Side-chain swaps in a minibinder against a Massilia OmpA family protein

Target, an OmpA family protein from Massilia: MRHILSALSVCLACALPATVRAEPAKVQFATEVFFDSGSARLSADAVSILDQVLSKSSELEPELIMAIGHTDALLSDARAQTLSVQRAEAVKKYLADKGFERIRIYTEGKAKRLPVAENDTREGRARNNRVEVQLVGPRPGAAEQ

Starting binder, 63 residues: SRERLERLRSTLKDQHAQQSEEELEALKKLKSEEEREALVKQMAKRAERFMEQLREIDEALAQ

Structure prediction before any mutation:
């Protein structure tokens, strides 16, 4: 008499149904707009770049636009903080005035904490006087049109 | 549109959390009390903007 051991190894890799968790939103597109020293005014060049951002947003349908303001190191910490926020808010206002949803625009000011160039040259400071604009979302596999 | 607003809410909360962590790390590295106070003030102002934006999203979801 052979004893047949029933293999109880039912491979029950029934994980809970994978609720397809959308992956974290990713940066789809990024650019920068630049500002004159001490100013939060959008130049014609900045406006031209922001018009391209609006065109990209129509194509990519981002969940969120990030506007992250920066300054050079010539300002005090308090003034740098205020100006960096004002620059980000100027970008938000332009995009919103052009019809992009305000609730999808997030602004932040980083003051002078994140330089991308040297602060002891005029050219380096011009590079640091900027707003980073990032289009964030959608998850992979979103419907394309 | 409700699903899109819920995704926005989730994405915004994730960005806020990530930036809060970065700010806390930056705060630990600052040596000047003046610089620390400036960063804390910015963190508070950013949190106010974030909460206002969440309120707007929640109002839209309630409709």
């Amino acid at each position: 008499m052979r004893h047949i051991l029933s293999a109880l190894s039912v491979c029950l890799a029934c994980a809970l149904p994978a609720t397809v968790r959308a992956e974290p939103a990713k940066v789809q597109f990024a650019t920068e707009v630049f500002f004159d020293s001490g100013s939060a005014r959008l130049s014609a060049d900045a406006v031209s770049i922001l018009d391209q951002v609006l065109s990209k947003s129509s194509e990519l349908e981002p969940e969120l636009i990030m506007a992250i303001g920066h300054t050079d190191a010539l300002l005090s910490d308090a003034r740098a903080q205020t100006l960096s926020v004002q620059r980000a808010e100027a970008v938000k206002k332009y995009l919103a005035d052009k019809g992009f949803e305000r609730i999808r625009i997030y602004t932040e000011g980083k003051a002078k904490r994140l330089p991308v160039a040297e602060n002891d040259t005029r050219e380096g400071r011009a590079r640091n006087n900027r707003v980073e604009v990032q289009l964030v979302g959608p998850r992979p596999g979103a419907a394309e049109q | 549109s409700r699903e899109r607003l819920e995704r926005l809410r989730s994405t915004l909360k994730d960005q806020h959390a990530q930036q809060s962590e970065e700010e806390l790390e930056a705060l630990k590295k600052l040596k000047s009390e003046e610089e620390r106070e400036a960063l804390v003030k910015q963190m508070a102002k950013r949190a106010e903007r974030f909460m206002e934006q969440l309120r707007e999203i929640d109002e839209a979801l309630a409709q």

The binder lays two helices across the target's strands, where L64, M66 and Y106 offer a largely nonpolar surface flanked by charged E63, R104, E108 and K110. The first helix meets it with binder L8, T11, L12 and Q15, and the second with R46, F50 and Q53. All structures and effects on binding described here come from computational prediction, not from experiment.

The first design makes the swaps S20T and E23D in the first helix, and predicted affinity increases. Binder position 20 has no stable contact before or after. Binder E23 sits near the like-charged target E108, whereas the shorter D23 forms salt bridges with target K110 and R113. Better charge pairing is a plausible cause, although neither swap is tested alone. This design becomes the incumbent, the best so far and the basis for further swaps.

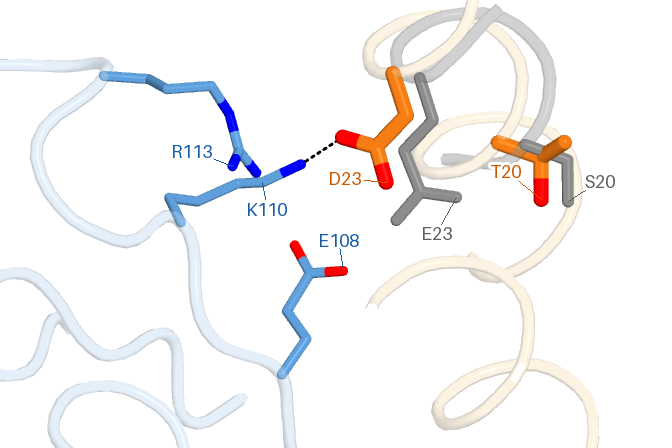
E23D and S20T with target E108, K110 and R113, showing old side chains in gray, new ones in orange and target residues in blue. Each close-up shows one of several predicted models, with close polar atoms joined by dashes; only those that persist from model to model count as bonds in the text.

Combining L12R, E22D and L39D decreases predicted affinity sharply, and the binder adopts a different pose. R12 loses the leucine's packing against target L64 and Y106, and D22 loses a salt bridge to target K110. On the second helix, D39 pairs with target K110 and R113 but also approaches E108. The new ion pairs apparently cannot repay the losses, and the incumbent stays.

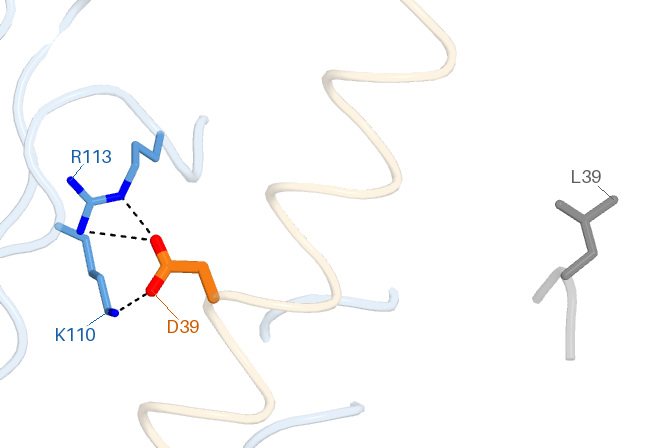
L39D with target K110 and R113, the old binder overlaid on the new pose.

With T11V and Q19K, both in the first helix, predicted affinity increases. V11 gives up threonine's hydrogen bond to target E63 and rests against A25, E63 and L64, where a methyl may fit better than a hydroxyl. K19 trades a hydrogen bond to target K110 for a salt bridge to E108 and added packing on Y106, despite the nearby positive charge of K110. Both swaps pass into the new incumbent.

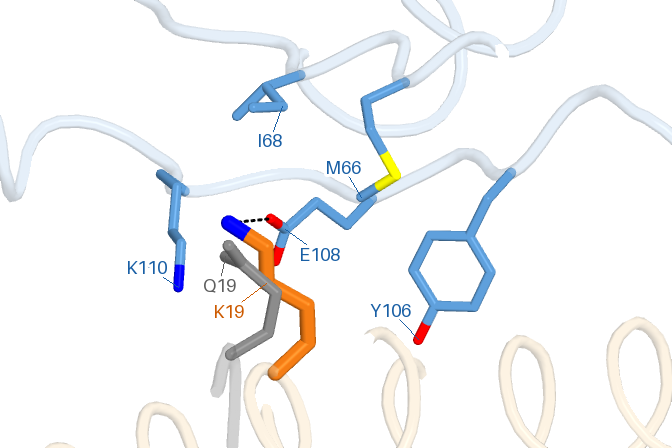
Q19K among target M66, I68, Y106, E108 and K110.

The next design carries L8F, L12K and R46Q, and its predicted affinity decreases greatly. No reliable pose emerges, so only the old contacts can be read. Binder L8 lies against target I103 and R104, L12 against L64 and Y106, and R46 pairs with target E108. Added bulk or charge at the leucine positions could disrupt that packing. The swaps are dropped.

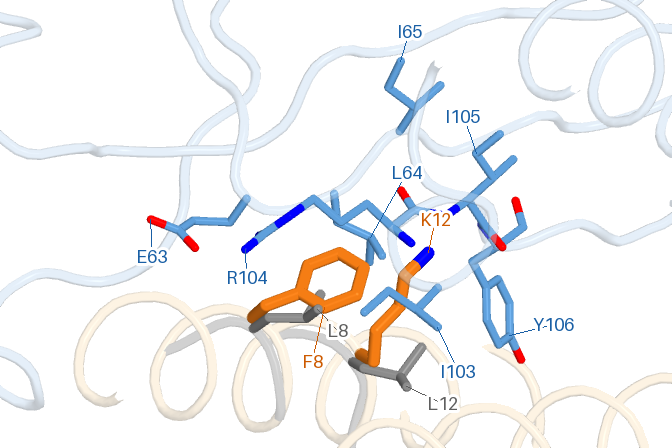
L8F and L12K placed on the earlier pose, near target L64, I103, R104 and Y106.

Q15E and K45D together decrease predicted affinity. In the first helix, E15 keeps the glutamine's contact with target M66 but loses L64, and neighboring binder H16 lets go of target Y106. In the second, D45 only grazes target Q81, where lysine had no lasting partner. A carboxylate may be poorly suited to the nonpolar surface under position 15.

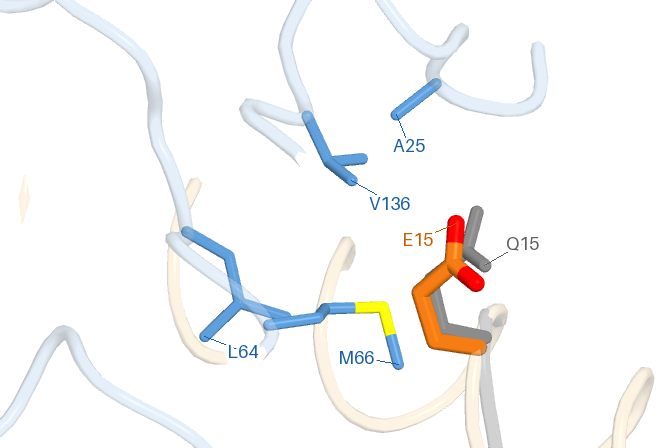
Q15E with target A25, L64, M66 and V136, the old binder overlaid on the new pose.

Swapping in R7W and D23E brings a large decrease in predicted affinity. In the incumbent, binder R7 lies against target E63 and D23 pairs with target R113. The swaps remove a positive charge beside an acid and restore the longer glutamate at position 23. Either could matter, but the new pose is too uncertain to show how.

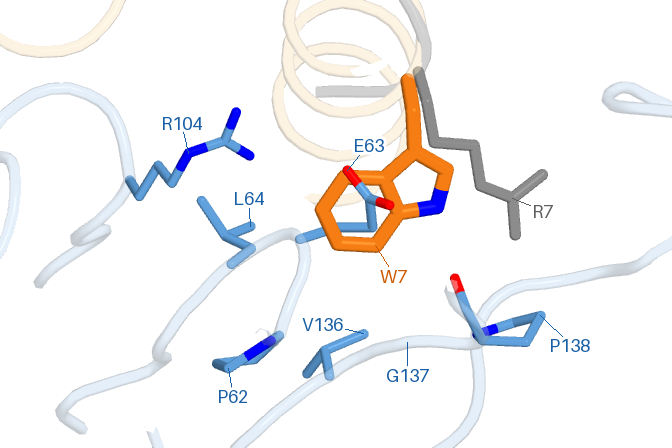
R7W placed on the earlier pose, near target P62, E63, L64 and R104.

For L5M, D23N and L39F, predicted affinity decreases steeply. Binder position 5 remains marginal to the interface, while F39 settles against target R113, which leucine only brushed. Neutral N23 hydrogen-bonds to target E108 and K110 but gives up the salt bridge to R113, and binder K19 loses its bridge to E108. These ion pairs may be worth more than their replacements.

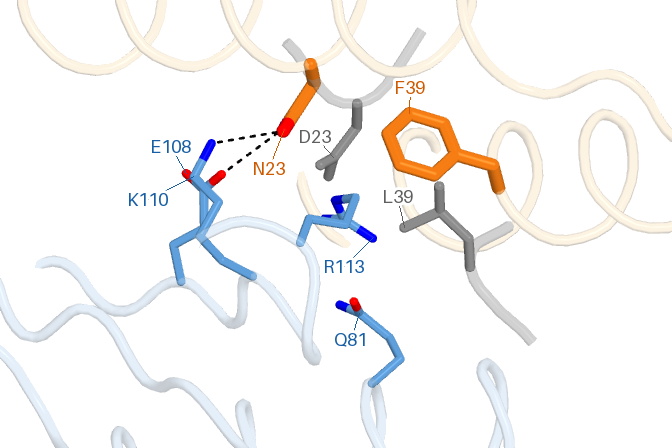
D23N and L39F with target Q81, E108, K110 and R113.

E3D and R7D, near the binder's N terminus, decrease predicted affinity markedly. Position 3 has no lasting target contact with either acid. At position 7, an arginine resting on target E63 becomes an aspartate facing the same negative charge, so repulsion is a likely contributor. Binder H16 also loses its hold on target Y106.

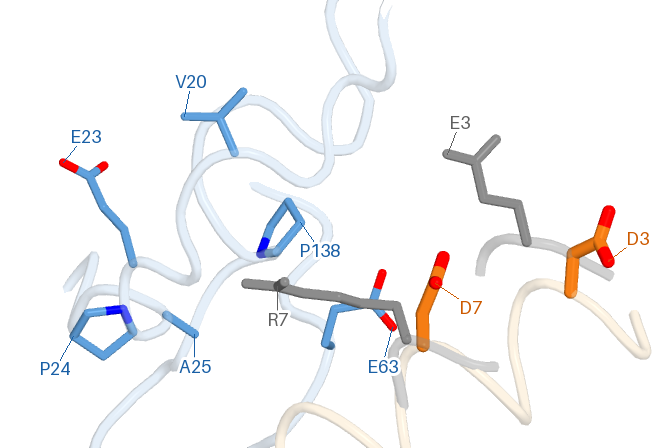
R7D and E3D with target residues including A25, E63 and P138.

A design with K19E, Q42N and Q53H shows a decrease in predicted affinity. E19 pairs with target K110 but puts negative charge beside E108, the lysine's former partner. In the second helix, N42 gains a hydrogen bond to target Q81 and loses V85. Binder Q53 hydrogen-bonds to the backbone of target I103 and I105, while H53 loses the I105 bond despite added packing. Any of these changes could contribute.

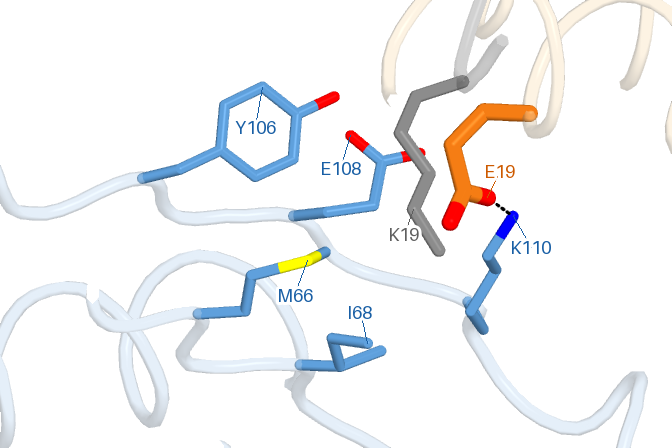
K19E among target M66, Y106, E108 and K110.

When K19F accompanies Q53H, predicted affinity decreases sharply. F19 still lies on target M66 and Y106 but cannot form a salt bridge to E108, and H53 again lacks the bond to target I105. Binder L12 and Q15 lose contact with target L64, as they also do in the preceding design, so the contacts do not clearly explain the larger drop.

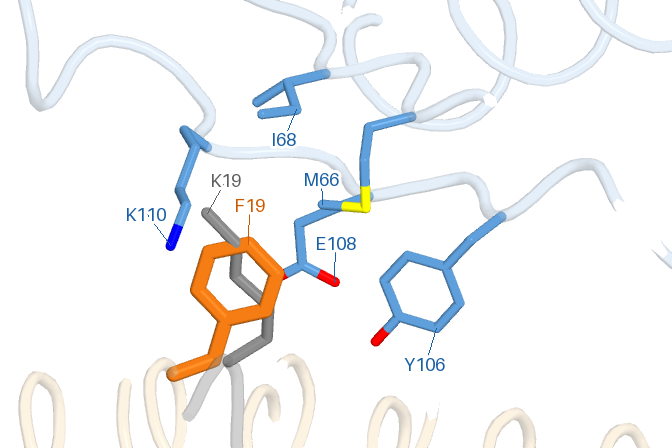
K19F among target M66, Y106, E108 and K110.

Pairing K19R with R46W decreases predicted affinity, and the pose shifts. R19 stays on target M66 but leaves Y106 and E108, hydrogen-bonding to Q134 instead. W46 loses the arginine's hydrogen bond to target Y106 and salt bridge to E108, and lies along E108, G109 and K110. The bulky indole may displace the second helix. The incumbent is retained.

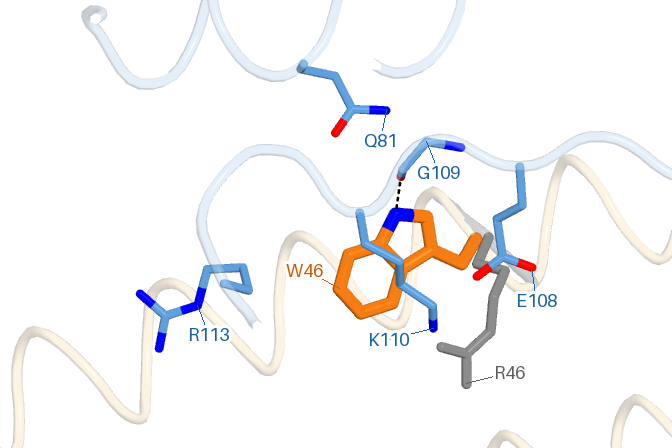
R46W with target E108, G109 and K110, the old binder overlaid on the new pose.

The combination K13I, K19M and R46A increases predicted affinity. Binder position 13 has no stable target contact in either form. M19 preserves packing on target M66, Y106 and E108 without placing a positive charge beside K110. A46 touches target E108 and hydrogen-bonds to Y106 through its own backbone. The salt bridges to E108 disappear, yet binder L8 gains target L64 and binder R4 gains a backbone hydrogen bond to target R104. The helices may seat better, although no single swap can be credited. All three enter the incumbent.

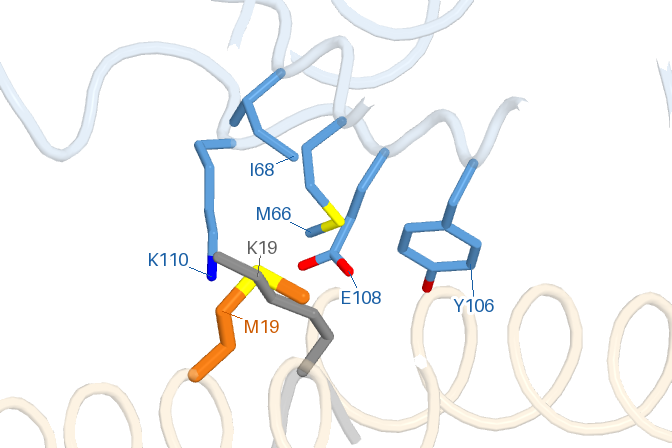
K19M among target M66, Y106, E108 and K110.

V11T and A46R restore two starting residues, and predicted affinity decreases greatly. T11 regains its hydrogen bond to target E63 but loses the valine's contacts with A25 and V136. R46 regains its salt bridge to target E108 but comes close to positive K110. Recovering these polar bonds appears not to offset the poorer packing and repulsion, and the incumbent stands.

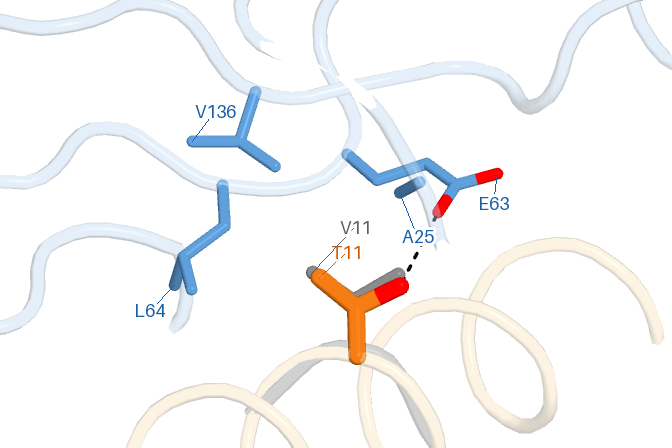
V11T with target A25, E63, L64 and V136, the old binder overlaid on the new pose.

L8K with E56S produces a steep decrease in predicted affinity, and the binder cannot be placed with confidence. In the incumbent, binder L8 nestles among target L64, I103 and R104, whereas E56 only skims I103. L8K is therefore the likelier cause, since it would put a positive charge in a largely nonpolar spot beside an arginine.

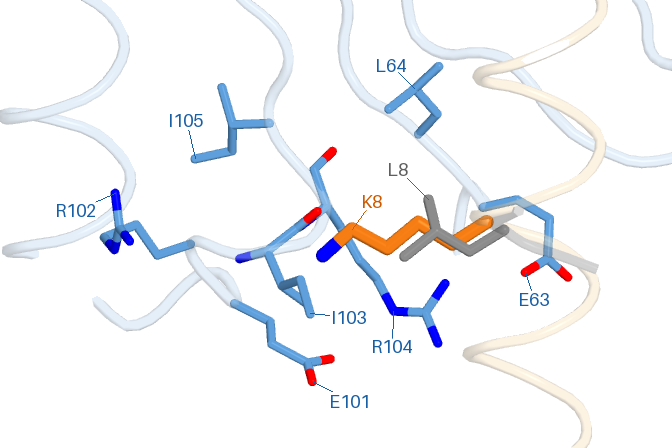
L8K placed on the earlier pose, near target L64, I103 and R104.

With R4E and M19K, predicted affinity decreases. E4 forms a salt bridge with target R104 in place of the arginine's packing and backbone hydrogen bond. K19 keeps target M66 but reaches Q134 and abandons the methionine's contacts with Y106 and E108. Lost packing seems to outweigh the improved charge match at position 4.

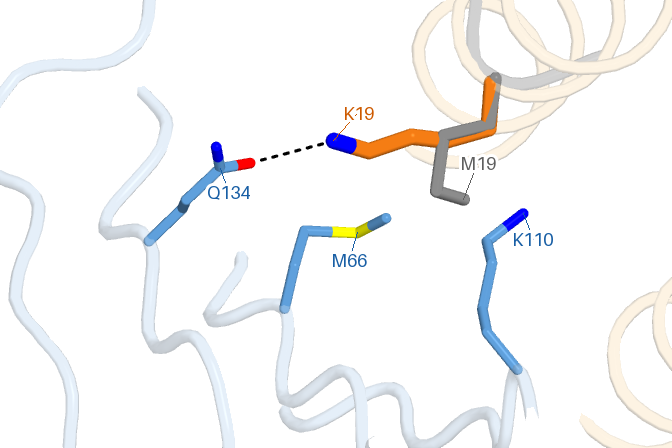
M19K with target M66, K110 and Q134, the old binder overlaid on the new pose.

Introducing L8F and R49D decreases predicted affinity markedly. F8 touches the same target residues as leucine, but the pose shifts and binder L12 loses target L64. On the second helix, R49 pairs with target E89 and hydrogen-bonds to T107, while D49 loses these bonds and faces E89 with like charge. The charge reversal offers a ready explanation, though the larger ring may share the blame.

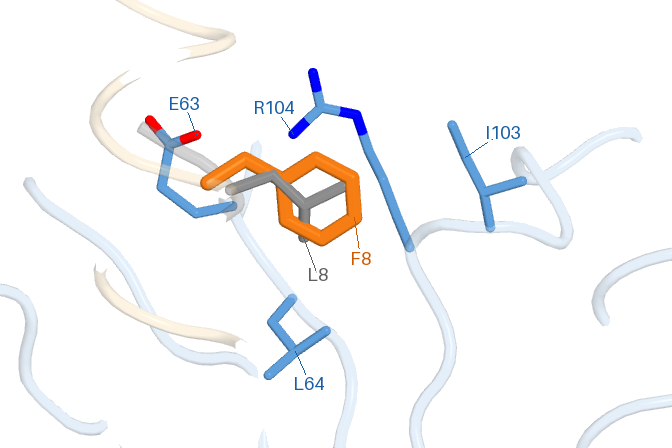
L8F with target E63, L64, I103 and R104.

The best design overall carries T11V, K13I, Q19M, S20T, E23D and R46A. Its predicted affinity is far above that of the starting binder, and its interface is modelled with confidence.

Final binder: SRERLERLRSVLIDQHAQMTEEDLEALKKLKSEEEREALVKQMAKAAERFMEQLREIDEALAQ

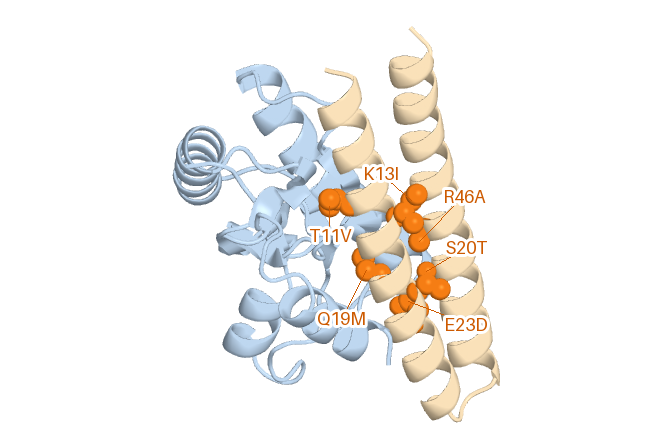
The final complex, with the target in pale blue, the binder in pale orange and side chains that differ from the start as orange spheres.

The predictions favor a first helix with an aliphatic face: binder L8, V11, L12 and M19, with neutral Q15 among them, covering target L64, M66, I103, Y106 and V136. At the ends of that face they favor binder R7 beside target E63 and the short acid D23 near target K110 and R113. On the second helix, the preferred arrangement has a small A46, a positive R49 reaching target E89 and T107, an aromatic F50 on target Y106, and the Q53 amide bonded to the backbone of target I103 and I105.

Because the swaps come in groups and F50 is never varied, these preferences are inferences. With that caution, the predictions argue against charge at binder positions 8, 12 and 15, acids at 7 and 49, and bulky aromatics at 7, 8, 19 and 46. They generally favor keeping the central packing intact over gaining a salt bridge at its expense.